# Designing a nanobody against CopZ

The target is the bacterial copper chaperone CopZ.

Target sequence: MTDVTLKVEGMSCGHCKAAVEKALKGLPGVATVAVDLAAKEVVVRFDGTVTGIDAIKSAIDDAGYDVVS

Starting nanobody, numbered sequentially along the chain: EVQLVESGGGLVQAGGSLRLSCAASGFTVSSAFMTWYRQAPGKEREWVAAITRRGRINYADSVKGRFTISRDNSKNTVYLQMNSLKPEDTAVYYCNVQIWISSDDVEAYWGQGTQVTVSS

Predicted complex (target, then binder):
């Protein structure tokens, strides 16, 4: 299992948090997702043999938010 | 109803090429998050490539420079062009879509898979 913290811009409300969490939890290989709106961070724990950081970044981009780190 | 049907798999020699198709119905591929996964014997399903609703494309490191994802809106189909195939690319390839049913809710759908076998 791999843990990453991503800096994400554009998340300003509770709906934004729910959207990101739902998009990431739907990906095969993702175990946990925590969104911190105040810190503009998304913390993801995932199985690196199933998925990877680029898949996670793609899902955040698809939800409408920009990964800056 | 949302359906995804993969095709184009087969047996190919190492170094060869195949083009997989994912024909979609029940939604428009140009406005959907489309993903290819693969599952080799005895292994878990592995992410391969994706194209987002905004058109961003990403690949797994193991296929970068060899595989290309694309979509043809006139045929409502997503493709995976696989070049320079290796025996380790042998797997069942699956198409996946995530469809937003509200501003904060999404559902995922899978196809049946198509077998790709790369002989050495």

Every structure and binding outcome here is a computed prediction, not a measurement.

## CDR2 and CDR3 against the helices

Round 1. Binder N58 lies against target D54 and hydrogen-bonds to target S58, while binder V106 touches target K22. What follows from N58→Y with V106→Y?

Prediction: A gain, and this design becomes the template, the best so far and the base for further edits. Y58 rests on target K57, S58 and D61, and Y106 stays on K22. The rings may cover the helices better, but neither can be credited alone.

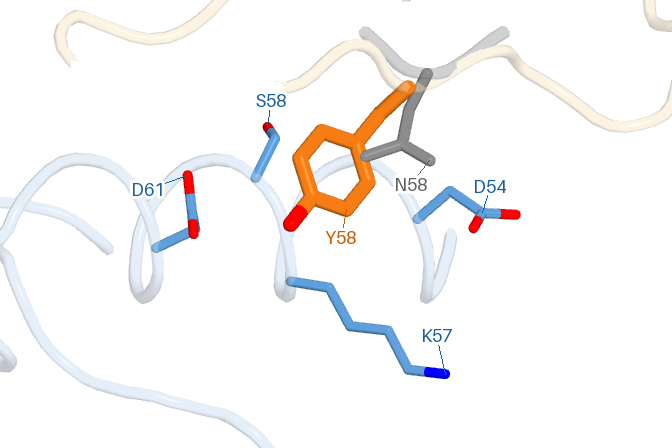
N58→Y near target D54, K57, S58 and D61, with the old side chain gray, the new one orange and target residues blue. Here and below, any dashes link polar atoms that lie close in one sampled model; the description keeps to bonds found in a majority of the models.

Round 2. Those tyrosines cover target K57, S58, D61 and K22. How does Y58→N with Y106→S fare?

Prediction: A large loss, so the template stays. N58 recovers its original contacts, and S106 makes a backbone hydrogen bond with target K22. Giving up packing at both sites may be the cost.

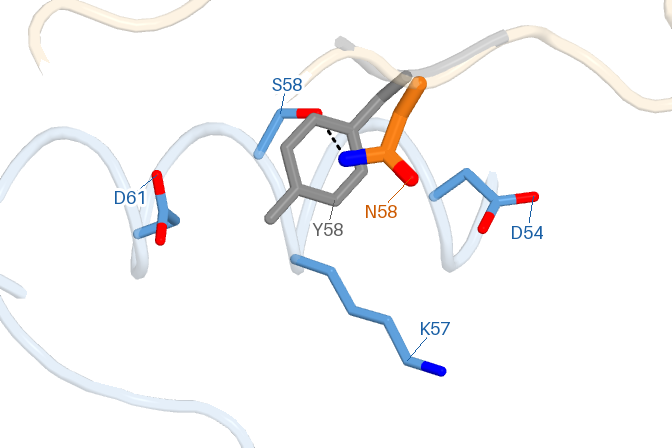
Y58→N beside target D54, K57, S58 and D61.

Round 3. Binder Y106 leans on target K22. What does Y106→W do?

Prediction: Little changes, and tyrosine stays. Tryptophan keeps that contact, hydrogen-bonds to the K22 backbone and reaches target G26, without evident benefit.

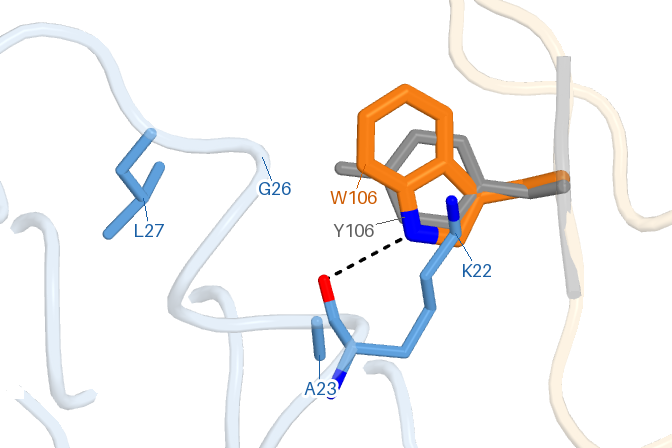
Y106→W near target K22, A23, G26 and L27.

## The central patch and its flanks

Round 4. F33 in CDR1 touches target S58, A59 and D62, and D105 in CDR3 forms a salt bridge with target K22. What about F33→Y with D105→L?

Prediction: A tie, and neither is kept. Y33 adds hydrogen bonds to target S58 and the A59 backbone, while L105 finds no lasting contact. The effects may cancel, or both may be small.

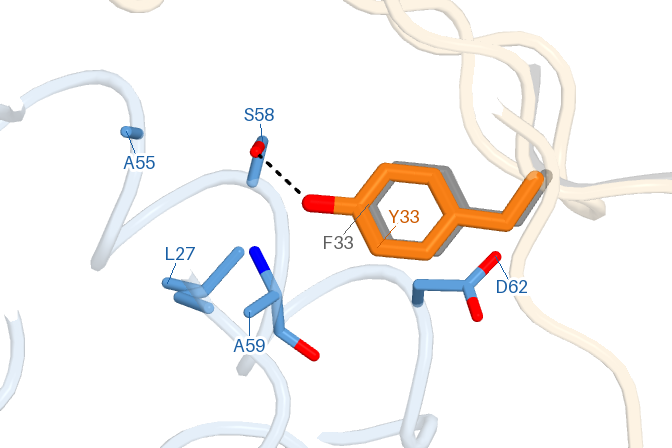
F33→Y facing target S58, A59 and D62.

Round 5. Binder Y58 spans target K57, S58 and D61. How does Y58→S compare?

Prediction: About level, so Y58 remains. The new serine hydrogen-bonds to target S58, which may make up for the ring's packing.

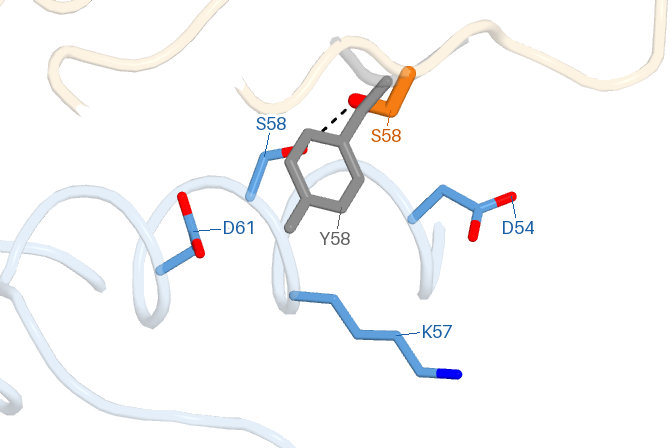
Y58→S beside target D54, K57, S58 and D61.

Round 6. T52 in CDR2 touches target S58, D61 and D62, hydrogen-bonding to D61, which binder Y58 also touches. What comes of T52→D with Y58→E?

Prediction: The loss is large, and both are dropped. The binder cannot be placed reliably, so its contacts are unknown. Repulsion between the added carboxylates and the target's aspartates is a plausible cause.

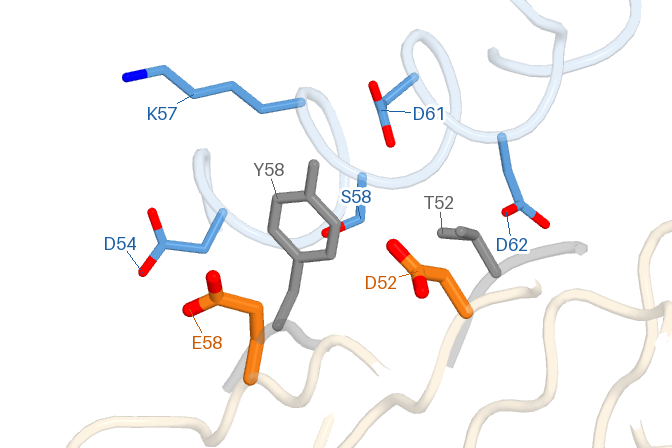
T52→D and Y58→E with target D54, K57, S58, D61 and D62.

Round 7. R54 in CDR2 forms salt bridges with target D61 and D66 and hydrogen-bonds to the D61 and Y65 backbones. What does R54→N bring?

Prediction: No real change, and arginine stays. N54 has no stable contact. Binder D104, Y106 and W110 gain contacts elsewhere, perhaps compensating.

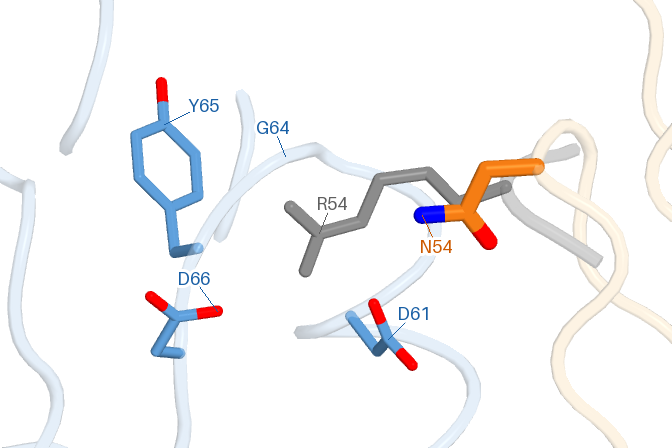
R54→N near target D61, G64, Y65 and D66.

Round 8. S103 in CDR3 only grazes target H15 and A19. What is the effect of S103→I?

Prediction: It is neutral and is not kept. Isoleucine is just as peripheral, so probably little of its hydrophobic surface is buried.

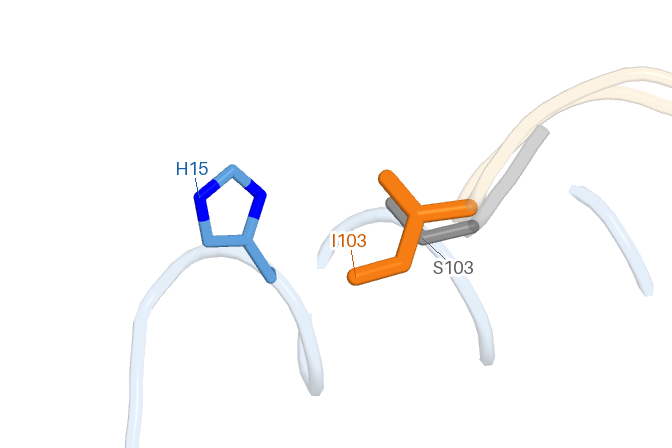
S103→I near target H15.

Round 9. Binder Y106 lies against target K22. What happens with Y106→S alone?

Prediction: The design roughly matches the template, which stays. Serine scarcely reaches K22, so this packing seems dispensable. Round 2's loss therefore probably involves N58, alone or in combination.

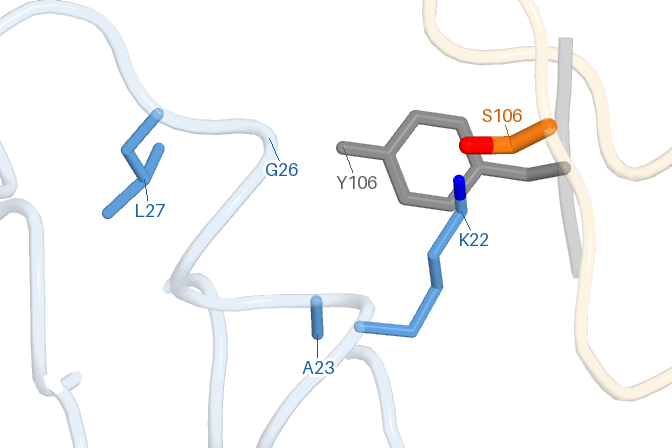
Y106→S near target K22, A23, G26 and L27.

## CDR1 and CDR2 along the acidic helix

Round 10. Binder F33 sits on target S58, A59 and D62. Where does F33→L lead?

Prediction: To a gain, and L33 enters the template. Leucine keeps target A59 and D62. Binder Y58 now reaches target D54 and W100 shifts from target A23 to A19, while binder D105 loses its salt bridge. The smaller side chain may let its neighbours settle better.

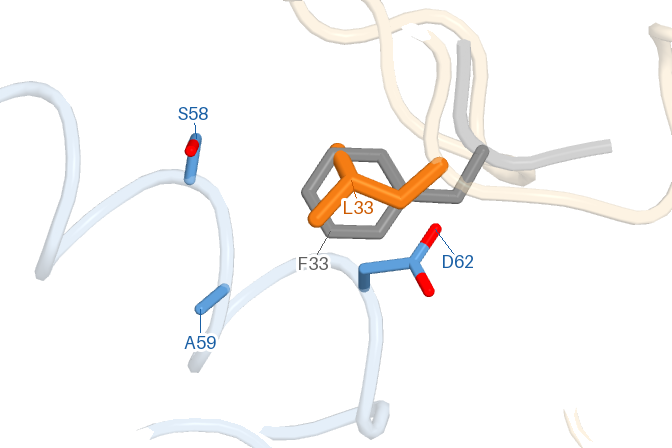
F33→L facing target S58, A59 and D62.

Round 11. Binder L33 touches target A59 and D62, and Y58 covers target D54, K57, S58 and D61. How does L33→Y with Y58→M fare?

Prediction: A large loss rules out the pair. Y33 hydrogen-bonds to target S58 and the A59 backbone, while M58 misses target D61. Renewed bulk at 33 may undo the earlier fit, though methionine could also be responsible.

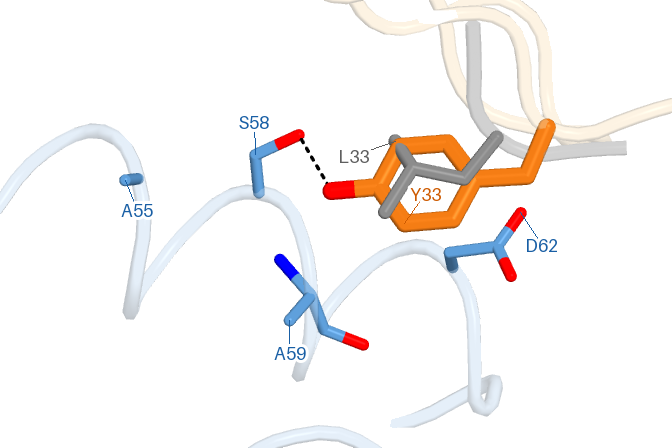
L33→Y facing target A55, S58, A59 and D62.

Round 12. With binder Y58 on target D54, K57, S58 and D61, what does Y58→H do?

Prediction: It brings a large loss and is dropped. Histidine hydrogen-bonds to target D61 but leaves D54, and binder T52 loses its own bond to D61. The smaller polar ring may compete with T52.

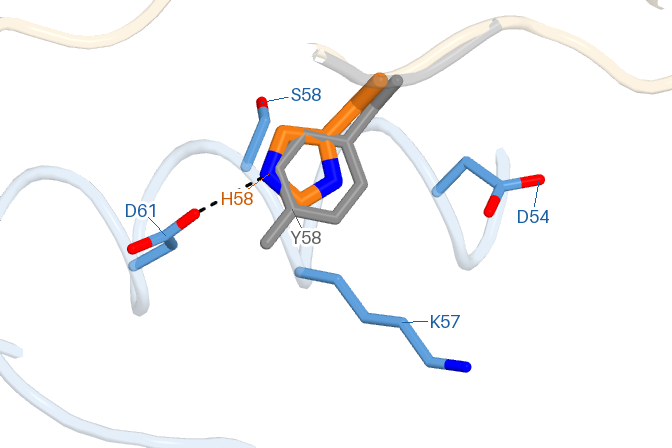
Y58→H beside target D54, K57, S58 and D61.

Round 13. Starting from the same tyrosine contacts, what about Y58→R?

Prediction: A loss, so Y58 remains. Arginine lies along target D54, K57 and S58 and bonds to the K57 backbone, but binder R56 loses its salt bridge to target D61. Another positive charge may unsettle this arginine-rich loop.

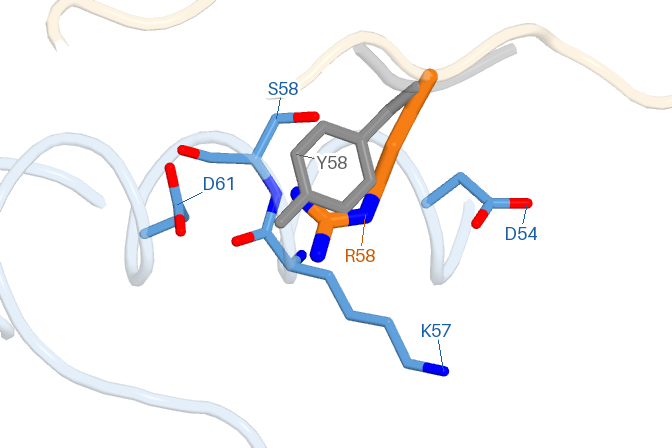
Y58→R beside target D54, K57, S58 and D61.

Round 14. Binder R54 engages target D61, G64, Y65 and D66. How does R54→Q compare?

Prediction: The result is a loss, and R54 stays. Glutamine keeps only the hydrogen bond to the target D61 backbone. The missing salt bridges may matter, yet asparagine shed them harmlessly on an earlier template, a difference the contacts do not fully explain.

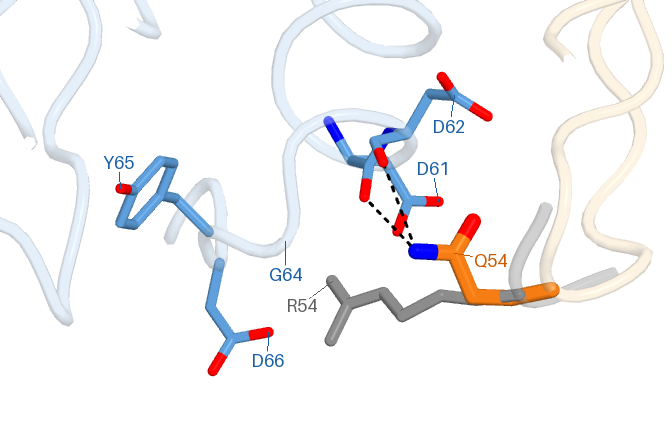
R54→Q near target D61, G64, Y65 and D66.

## CDR3 where the helices meet

Round 15. Binder Q98 only brushes target A23, G26 and L27. What follows from Q98→R?

Prediction: A gain, carried into the template. Arginine rests on target A23 and hydrogen-bonds to its backbone. Binder W100 picks up target A23, A63 and a hydrogen bond to D62, although binder R53 loses its salt bridge to D62. The longer side chain probably helps anchor CDR3.

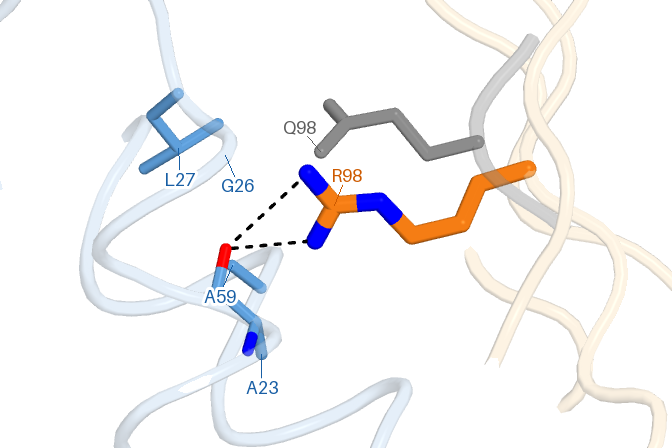
Q98→R near target A23, G26, L27 and A59.

Round 16. Binder R53 holds target D62 through hydrogen bonds involving both backbones, and W100 contacts target A19, A23, D62 and A63. What comes of R53→Y with W100→R?

Prediction: The pair gives a loss and is dropped. Y53 touches target D62 without those bonds, and R100 hardly meets the target. The small, nonpolar alanines probably suit an indole better than a charge, but either edit could be responsible.

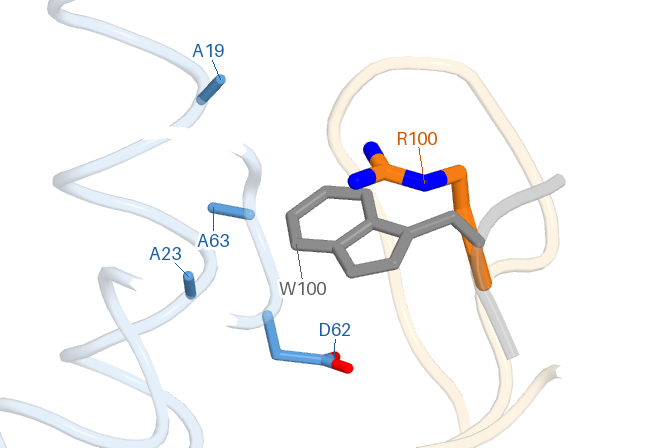
W100→R among target A19, A23, D62 and A63.

## CDR2 and the target's aspartates

Round 17. Binder Y58 covers target D54, K57, S58 and D61. What is the effect of Y58→F?

Prediction: Essentially none, and tyrosine stays. Phenylalanine makes the same contacts, suggesting that the hydroxyl adds little.

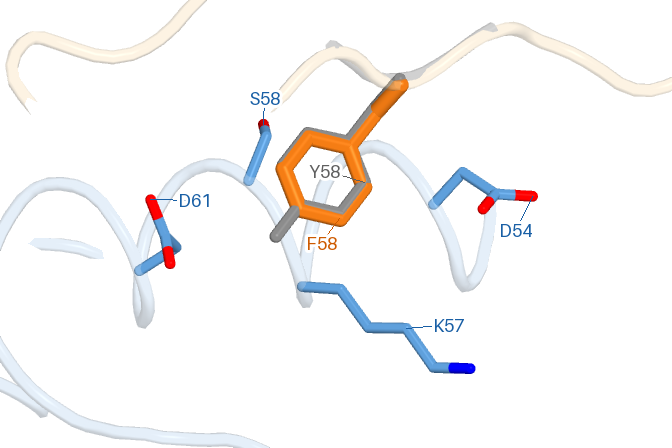
Y58→F beside target D54, K57, S58 and D61.

Round 18. Binder R53 bonds to target D62, and R56 forms salt bridges with target D61 and D66. How does R53→Y with R56→H fare?

Prediction: A large loss, leaving the template unchanged. No dependable binding arrangement emerges. Removing positive charges opposite an acidic patch is a likely cause, though each edit's share is unknown.

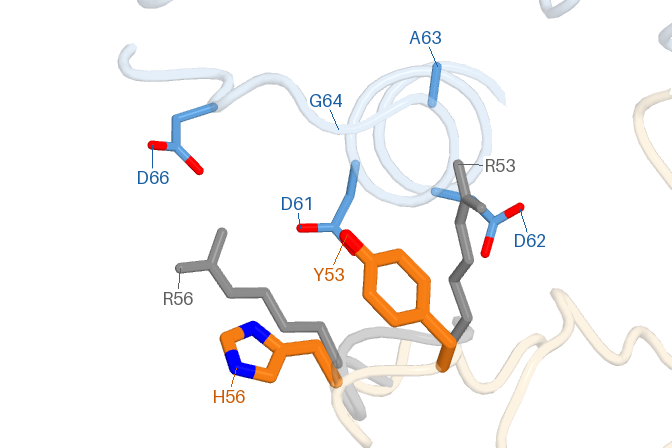
R53→Y and R56→H, laid onto the earlier design's pose, near target D61, D62 and D66.

Round 19. Binder R54 pairs with target D61 and D66, while binder Y59 skims target D54. What does R54→H with Y59→N bring?

Prediction: A loss, and neither is kept. H54 only grazes target D61, N59 remains marginal, and binder T52 loses its hydrogen bond to D61. A looser hold by CDR2 may explain it, but the edit at 59 could contribute.

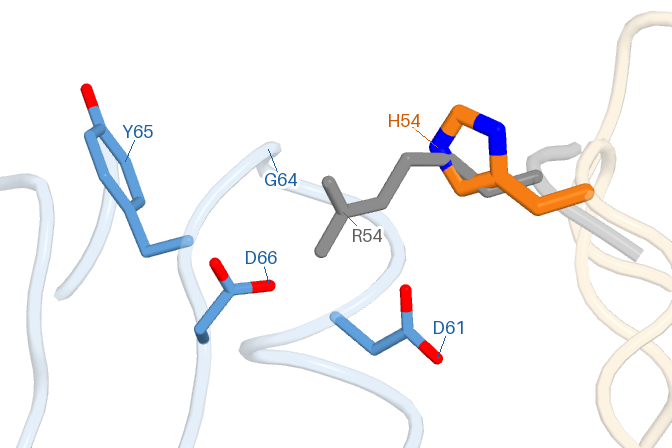
R54→H near target D61, G64, Y65 and D66.

## The whole interface

The best design comes from round 15. It carries F33→L, N58→Y, Q98→R and V106→Y, together a large predicted gain over the start.

Final sequence: EVQLVESGGGLVQAGGSLRLSCAASGFTVSSALMTWYRQAPGKEREWVAAITRRGRIYYADSVKGRFTISRDNSKNTVYLQMNSLKPEDTAVYYCNVRIWISSDDYEAYWGQGTQVTVSS

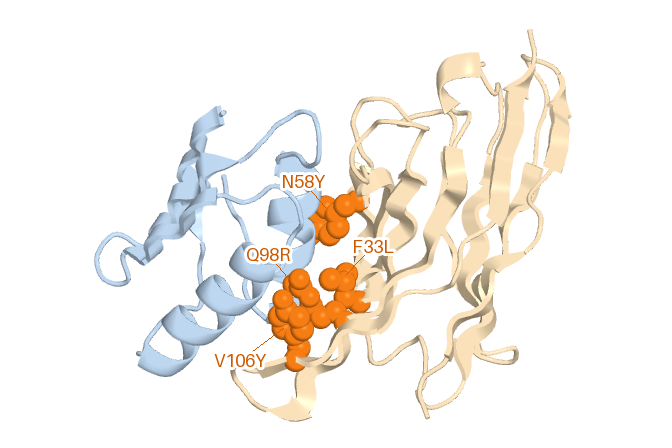
The final complex, with the target pale blue, the binder pale orange and side chains that differ from the start as orange spheres.

The predictions favor a positively charged CDR2 facing target D61, D62 and D66, with arginines at binder positions 53, 54 and 56 and threonine at 52 bonding to D61. They prefer leucine to phenylalanine at 33, and arginine at 98 to reach the target A23 backbone. Binder W100 covers the alanine patch, although it is never edited alone. Tyrosine or phenylalanine suits binder position 58, with serine tolerated on an earlier template, while 103 and 106 appear permissive. The unedited framework residues Y37 and W47 add contacts with target P28 and V50, respectively.

The predictions disfavor histidine or arginine at binder position 58 and glutamine at 54. On the evidence of paired edits, they also argue against adding acidic side chains to CDR2 or replacing R53 and R56 together.